# A nanobody against a Mucispirillum NTF2 family protein

## The target and its site

The target was a nuclear transport factor 2 (NTF2) family protein from Mucispirillum, possibly a single domain of the full protein.

Target sequence: MIKAENILQKRIEYFKNKEYEKIYDIYSLESEFRRYFENKEIYKKHFEKLIDTLVPESVEIYKVLYNNERAEILFLEKLRDLKEDKLINCYSKSYLVLENGSWKILKEIRESTLNKGV

Starting nanobody (VHH) sequence: EVQLQASGGGFVQPGGSLRLSCAASGSISSIDAVGWFRQAPGKEREFVSAIIDFYPPYSYYADSVKGRFTISRDNSKNTVYLQMNSLRAEDTATYYCAPVSPKKKYSEYAYWGQGTQVTVSS

Modelled complex:
Amino acid sequence: MIKAENILQKRIEYFKNKEYEKIYDIYSLESEFRRYFENKEIYKKHFEKLIDTLVPESVEIYKVLYNNERAEILFLEKLRDLKEDKLINCYSKSYLVLENGSWKILKEIRESTLNKGV
Amino acid sequence: EVQLQASGGGFVQPGGSLRLSCAASGSISSIDAVGWFRQAPGKEREFVSAIIDFYPPYSYYADSVKGRFTISRDNSKNTVYLQMNSLRAEDTATYYCAPVSPKKKYSEYAYWGQGTQVTVSS
Repeated sequence: MIKAENILQKRIEYFKNKEYEKIYDIYSLESEFRRYFENKEIYKKHFEKLIDTLVPESVEIYKVLYNNERAEILFLEKLRDLKEDKLINCYSKSYLVLENGSWKILKEIRESTLNKGV
Repeated sequence: EVQLQASGGGFVQPGGSLRLSCAASGSISSIDAVGWFRQAPGKEREFVSAIIDFYPPYSYYADSVKGRFTISRDNSKNTVYLQMNSLRAEDTATYYCAPVSPKKKYSEYAYWGQGTQVTVSS
């Protein structure tokens, strides 16, 4: 059984291990992510110079819906703001498609990013 | 096609603050990356800041504004904000917002919309 939700945990692990190219590979060729980041090297370069990144710490999946070769995942991802040392709750929905035997993220919507203020 | 509209400019003394707004005409979920740009009279338009709503979400800034400007995004209001603190005379410019892409140079954007004037003067 292929589990689409395993991708979200692997994504956190890849980020913690600085394996940014593996993160790139979990996105569908048809995603806006792939259109924005033309290739893996462009995506990797964004993080080689960043010091103020929100760091993913954990994910809690509370609903997974499968429909044929598509899936939808509702989850909470907690991100550490390294500058202020606090957790930010990101409630998200990911849309996934099955491509060549692997689940890929097609689109992701984040709903609960509070204004960070000044 | 979603349009972006900048607003919130004005006059302010050096050291003062302003918050600019970039409102989307349609659903914000169709705009994954938004940038702020500025142009002073007689100068080329320059990059100020961008917010990228991909994984993980992040923001970045031109060196000239780091530590003074903060970009943020509120999807519930279809708006991106630029909080400008510790303003200086050299920040005087017309400010614009636009969708950004690593595939295009800023000089290749076809439409910039109306800007909002920021004037920092004693």

The site spanned helices, strands and loops of the target. It combined aromatic residues (F15, F33, Y36, F37, Y43, H46, F47) and other nonpolar ones (L54, P56, L79) with charged side chains (R11, E32, E38, E77, R110). The starting binder met this surface mainly through CDR2, with further contacts from CDR1, CDR3 and the framework.

All structures and outcomes here are model predictions, and none has been tested by experiment. Each design was made by mutating the working design, meaning the best one up to that point. Residues are numbered sequentially along each chain, without an antibody numbering scheme, and mutations always refer to the binder.

## CDR1 and the tip of CDR2

The variant with A33→L in CDR1 and P57→G in CDR2 was predicted to bind the target worse than the starting design. Binder A33 had rested against target Y36, and binder P57 against target L79 and R110. The variant could not be placed reliably, so its contacts were unknown. Leucine adds bulk, while glycine removes a ring and loosens the backbone, and either could have been responsible. Neither was kept.

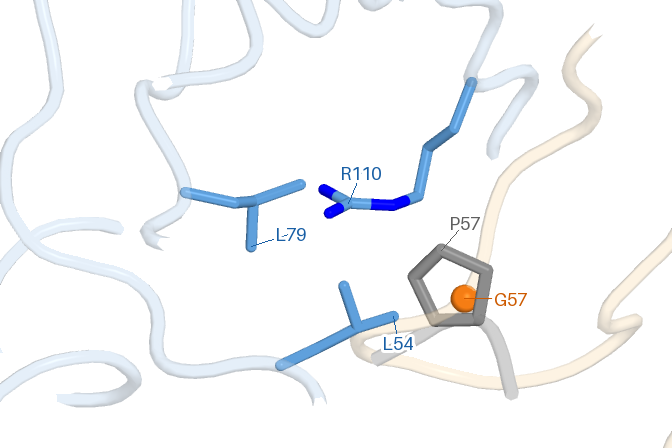
P57→G beside target L54, L79 and R110, with the old side chain in gray, the new residue in orange and the target's residues in blue. Each close-up shows one of several predicted models, with close polar atoms joined by dashes; the description keeps to bonds found in a majority of the models.

Predicted affinity was compromised for Y55→N with P56→V, both in CDR2. Binder Y55 had lain against target R11, P56 and E77, with hydrogen bonds to E77 and, through its backbone, to target Y43. Binder P56 had met the rings of target F15 and F47. No dependable arrangement emerged for the variant. Losing an aromatic ring and a rigid proline together may have spoiled the loop's fit, and the starting design stayed in place.

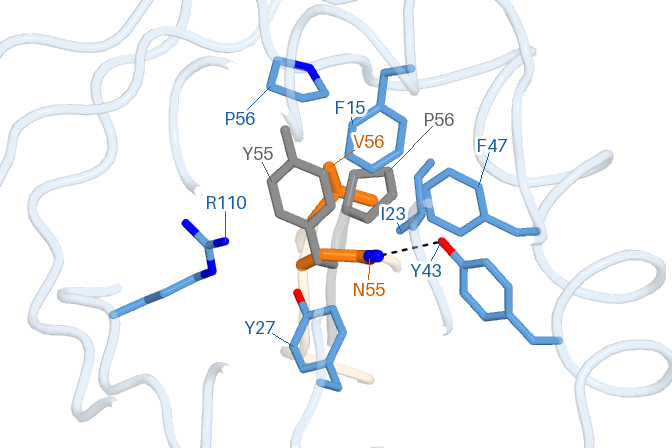
Y55→N and P56→V among target residues including F15, Y43, F47 and P56.

Introducing S29→F and D32→W into CDR1 gave an improvement in predicted binding. Binder position 29 had no lasting contact with the target before or after. Binder D32 had sat close to the like charge of target E32, whereas tryptophan lay against target E32, K107 and E108. Trading repulsion for a broad contact surface is a plausible explanation, although this design did not separate the two mutations.

Elsewhere, binder Y55 left target E77 for F15 and I23, and binder P57 gained a backbone-to-backbone hydrogen bond with target L54. The double mutant became the working design.

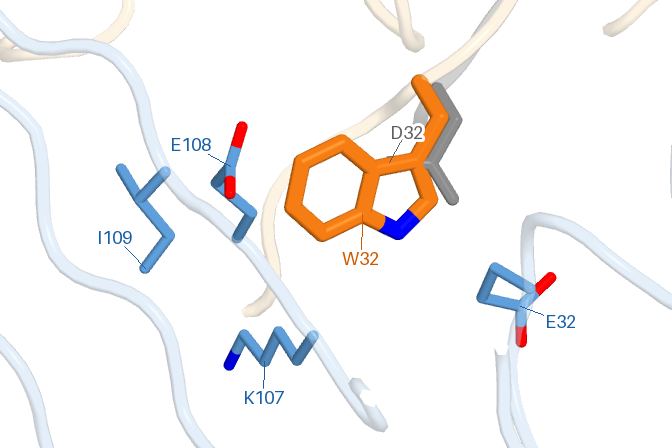
D32→W beside target E32, K107, E108 and I109.

## Target Y36 and the CDR2 prolines

Compared with the working design, the computed outcome for S101→D in CDR3 was a loss of binding. Serine and aspartate both only grazed target Y36, but binder A33 and I52 lost their contacts with that ring, and binder Y58 lost its contact with target T53. A carboxylate is costly to shield from water without a partner, and it may have disturbed the packing around the tyrosine. Serine was retained.

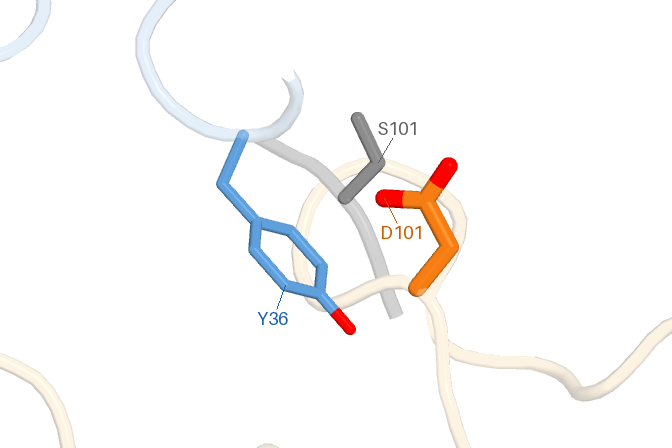
S101→D next to target Y36.

Introducing P56→Q and P57→N into CDR2 lowered predicted binding sharply. Binder P56 had fitted against target F15, F47 and P56. Binder P57 had touched target L54, L79 and R110, while its backbone formed hydrogen bonds with target T53 and L54. The variant had no trustworthy placement. Flexible, polar residues probably supplied neither the shape nor the nonpolar surface of the proline pair, but the share of each mutation was unknown. Both were dropped.

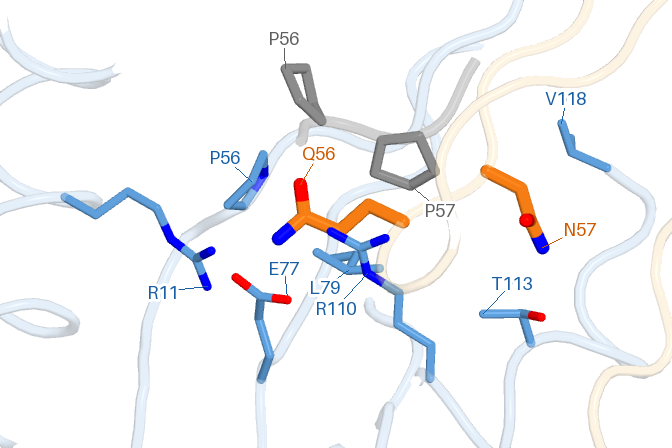
P56→Q and P57→N, laid onto the earlier design's pose, with target residues including R11, P56, L79 and R110.

With A33→F in CDR1, the binder was predicted to grip the target far worse. Phenylalanine still touched target Y36, as alanine had. However, the backbone bond between binder P57 and target L54 disappeared, as did the contacts of binder D74 with target L114 and binder K103 with target E38. These scattered losses suggest that the large ring kept the binder from seating closely, so reaching the same partner did not mean fitting equally well. Alanine stayed.

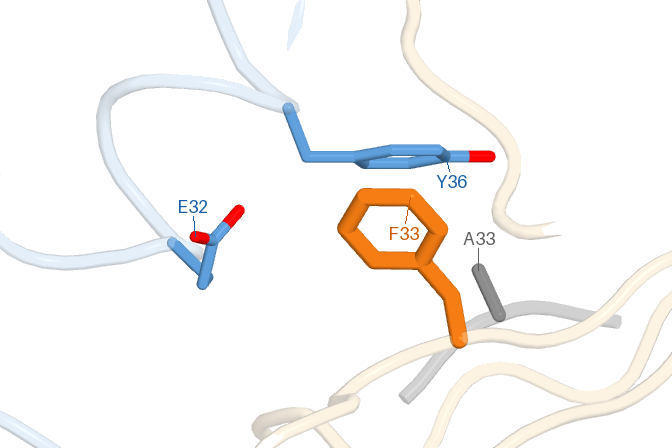
A33→F beside target E32 and Y36.

## CDR1 and the pocket around binder Y55

The I28→T variant, altered in CDR1, was predicted to bind the target better. Neither residue made a persistent contact with the target, so local contacts did not explain the gain. The binder did settle differently: its Y55 regained the hydrogen bond and packing with target E77 while leaving F15 and I23, and its framework Y60 reached target L50. Binder P57 lost its backbone bond with target L54. The mutation was carried forward.

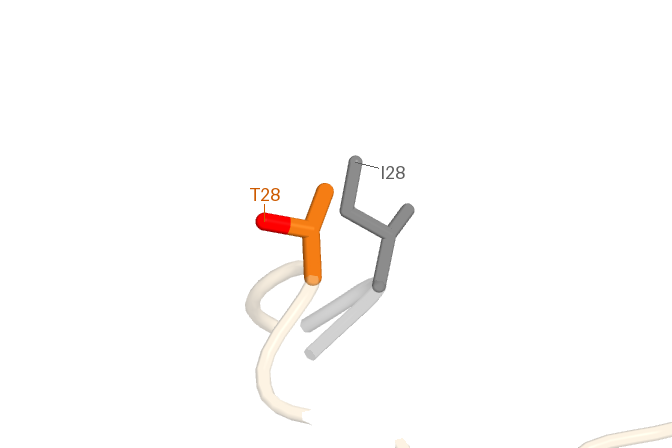
I28→T, with the old binder laid onto the new pose and no target residue near enough to be drawn.

Computed affinity was severely compromised for Y55→M in CDR2 with K103→Y in CDR3. Binder Y55 had been hydrogen-bonded to target E77, and binder K103 had formed a salt bridge with target E38. Methionine lacks the hydroxyl and tyrosine lacks the charge, so both acidic residues may have lost a partner. The variant's position was too uncertain to confirm this, and the working design was unchanged.

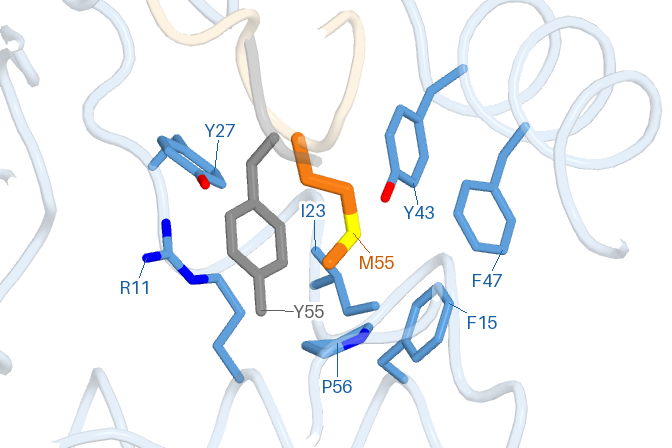
Y55→M among target residues including R11, F15, Y43 and P56.

Combining A33→P in CDR1 with Y55→G in CDR2 brought a steep decline in modelled binding. Proline kept the contact with target Y36. Glycine made none of the tyrosine's contacts and only brushed target Y27, F33 and E108. The binder moved, and its P56 left target F47 to take over the contact with target R11 and the backbone bond to Y43. Binder W32 parted from target E32, and binder F54 lost its backbone bond to target R110. An emptied tyrosine pocket is a likely contributor, though the new proline may also have mattered. Neither mutation was kept.

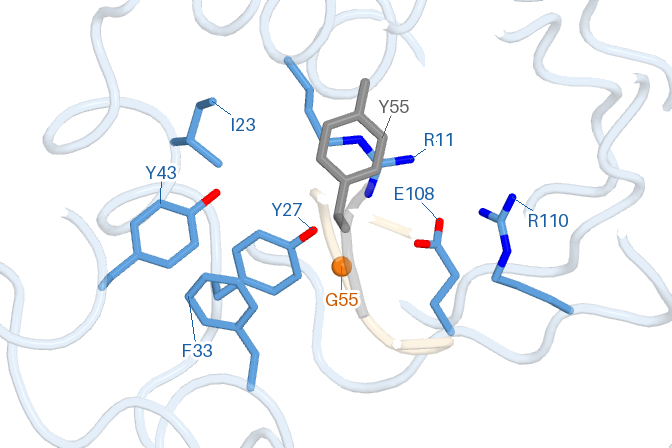
Y55→G with target residues including R11, Y27, F33, Y43 and E108.

Introducing Y55→R alone greatly lowered predicted binding. Arginine could in principle pair with target E77, the tyrosine's hydrogen-bond partner, but no reliable complex was obtained. The tyrosine had also lain against target R11, so a flexible, positively charged side chain may suit this pocket much less than a neutral ring. Tyrosine was retained.

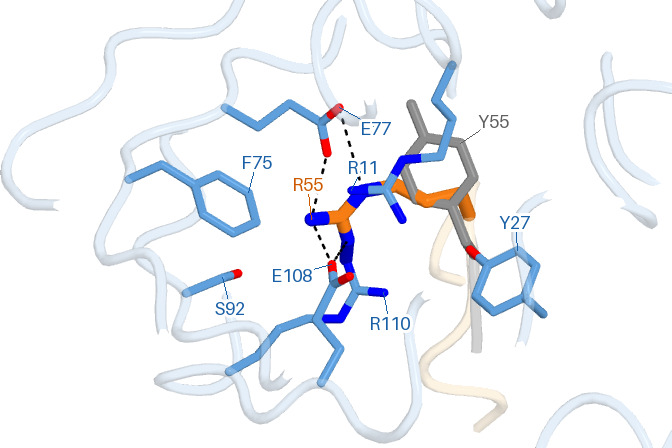
Y55→R among target residues including R11, E77, E108 and R110.

With W32→A in CDR1, the binder was expected to hold the target less well. Tryptophan had covered target E32 and K107, whereas alanine scarcely reached E32. The binder repositioned, its Y58 meeting target H46 and its framework N75 leaving target I109. Because alanine is also uncharged, the result suggests that tryptophan supplied useful surface beyond simply removing the original aspartate's charge. The working design kept W32.

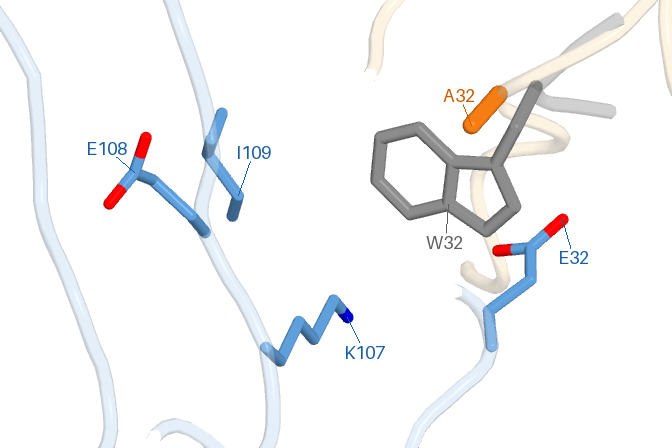
W32→A beside target E32, K107, E108 and I109.

## CDR3 and the flank of CDR2

Against the working design, the predicted outcome for S101→T in CDR3 was a wash. Threonine, like serine, made only glancing contact with target Y36. Binder P57 gained the backbone bond with target L54, and binder Y58 met target H46, without a net benefit. Set beside the aspartate result, this suggests that the position tolerates small, neutral hydroxyl side chains better than a negative charge. The mutation was not adopted.

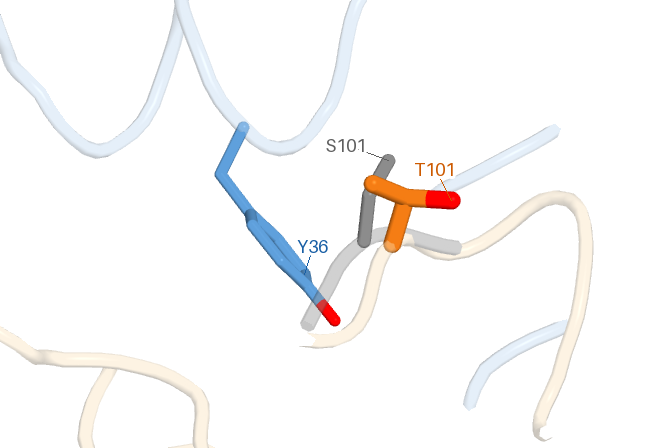
S101→T next to target Y36.

Introducing Y58→H into CDR2 left predicted binding essentially intact. Histidine lay against target L50 just as tyrosine had, so the smaller ring appeared to do the same job. Binder F54 lost its backbone bond to target R110, and binder N75 its contact with target I109, at no evident cost. The working design stayed as it was.

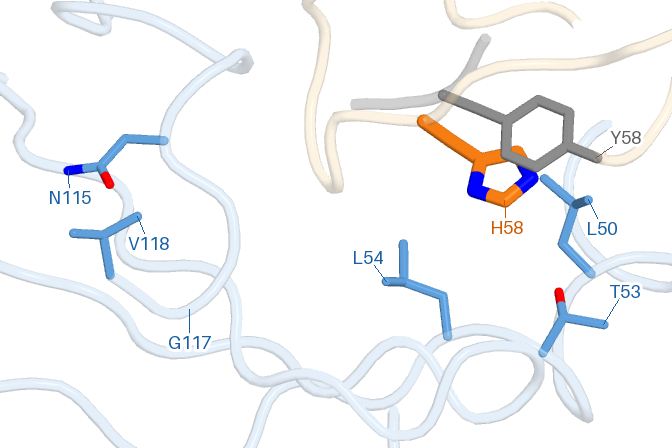
Y58→H with target residues including L50, T53 and L54.

With Y58→K, the binder was predicted to grip the target better. Where tyrosine had touched target L50, lysine ran along target H46, F47 and T53 and formed hydrogen bonds to the backbone of H46 and K49. Its chemistry plausibly suited this spot, since the hydrocarbon stem can lie against rings while the amino group donates to backbone carbonyls near a helix end.

The binder also shifted, gaining backbone-to-backbone bonds from its P57 to target L54 and from its S59 to target D52. Binder P56 reached target T53, while binder Y60 left target L50. K58 joined the working design.

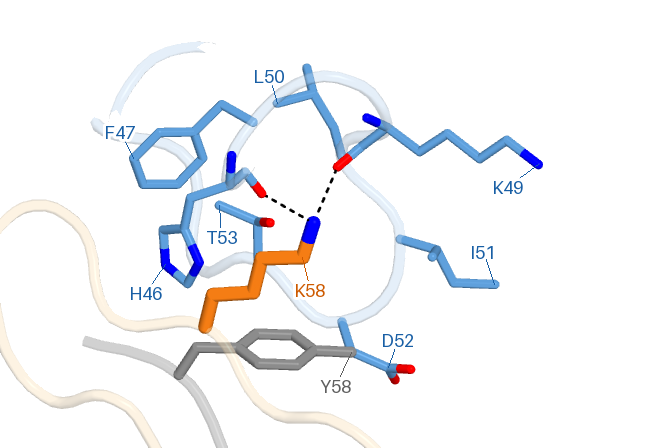
Y58→K with target residues including H46, F47, K49, L50 and T53.

## CDR2 around target R110

The F54→G variant was predicted to bind the target worse. Binder F54 had nestled among target E32, F33, Y36 and F37, and glycine kept only the backbone bond to target R110. Binder W32 picked up contacts with those aromatic residues, but binder Y55 lost its bond to target E77, binder P57 left target L79, and binder K58 left target F47. The phenyl ring probably both filled the aromatic patch and steadied the loop, and it was retained.

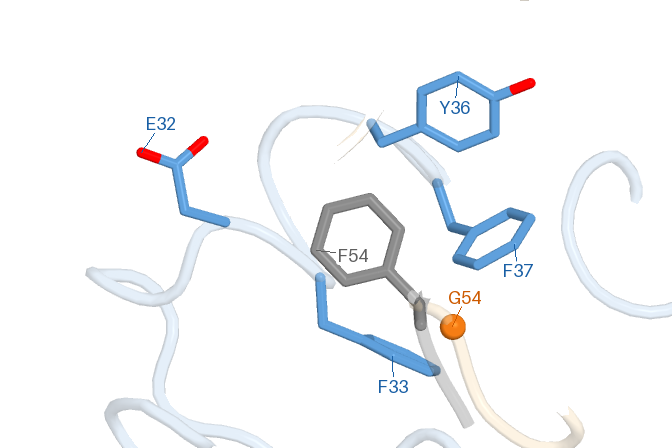
F54→G beside target E32, F33, Y36 and F37.

Predicted affinity was heavily compromised for D53→W with Y55→H. Binder D53 had formed a salt bridge with target R110, whereas tryptophan merely leaned on it. Histidine preserved the tyrosine's contacts with target R11, P56 and E77, including the hydrogen bond to E77, but lacked the backbone bond to target Y43. The missing salt bridge may have mattered, although the two mutations were not tried separately. Both were discarded.

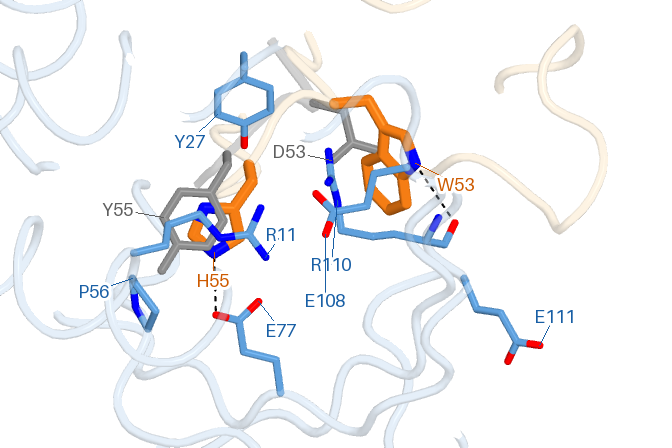
D53→W and Y55→H with target residues including R11, P56, E77 and R110.

Introducing P57→R produced no real shift in computed binding. Arginine kept the backbone bond and side-chain contact with target L54 but gave up target L79 and R110. Other contacts were exchanged: binder Y55 lost its bond to target E77 and met F15, while binder P56 left target F15 and P56 and gained a backbone bond to H46. Proline was therefore apparently not essential at position 57 in this setting. The mutation was not carried forward.

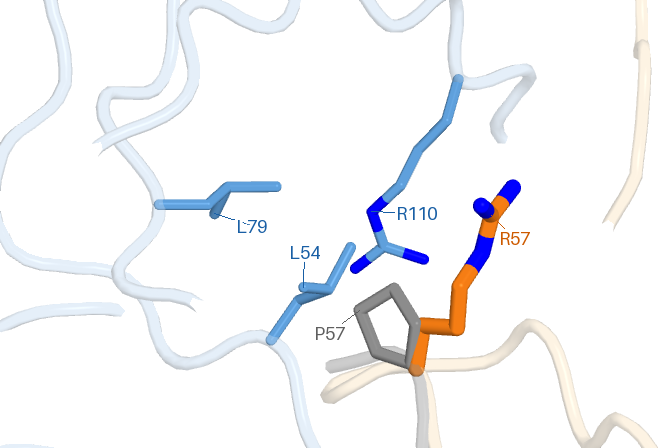
P57→R beside target L54, L79 and R110.

## The whole interface

The best design overall carried I28→T, S29→F, D32→W and Y58→K. It was predicted to bind far better than the starting nanobody, and its interface was modelled with confidence.

Final sequence: EVQLQASGGGFVQPGGSLRLSCAASGSTFSIWAVGWFRQAPGKEREFVSAIIDFYPPKSYYADSVKGRFTISRDNSKNTVYLQMNSLRAEDTATYYCAPVSPKKKYSEYAYWGQGTQVTVSS

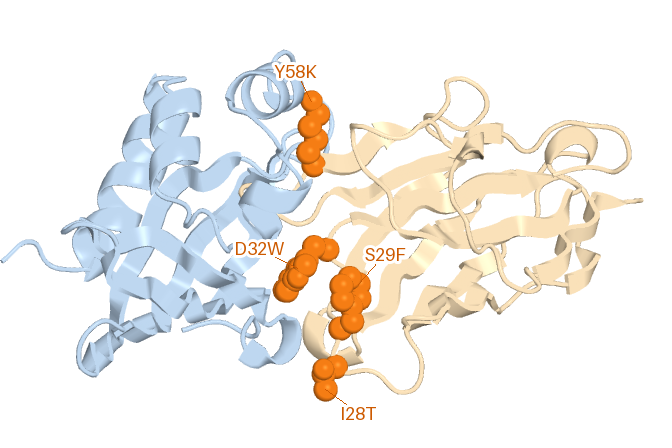
The final complex, with the target in pale blue, the binder in pale orange and the side chains that differ from the start as orange spheres.

## What the target wants from a binder

The predictions favored an interface carried by CDR2. Binder position 54 suited a phenyl ring against target F33, Y36 and F37, and position 55 a tyrosine between target R11, P56 and E77. Every design that replaced this tyrosine fared worse, though only arginine was tried alone. At binder position 58, a lysine reaching the backbone of target H46 and K49 was preferred to tyrosine, while histidine offered no gain.

The favored design also kept binder D53 paired with target R110, binder K103 with target E38, and binder P56 against target F15 and F47. Evidence for these was weaker, because they were changed only in combination. Binder position 57 accepted proline or arginine, both bonding through the backbone to target L54.

In CDR1, the predictions favored a large neutral ring at 32 and a small side chain at 33. Threonine at 28 helped without a direct contact, and the contribution of F29 was unresolved. They argued against stripping the rings from binder positions 32 and 54, putting arginine at 55, replacing both CDR2 prolines with polar residues, and approaching target Y36 with bulk at binder position 33 or a negative charge at 101.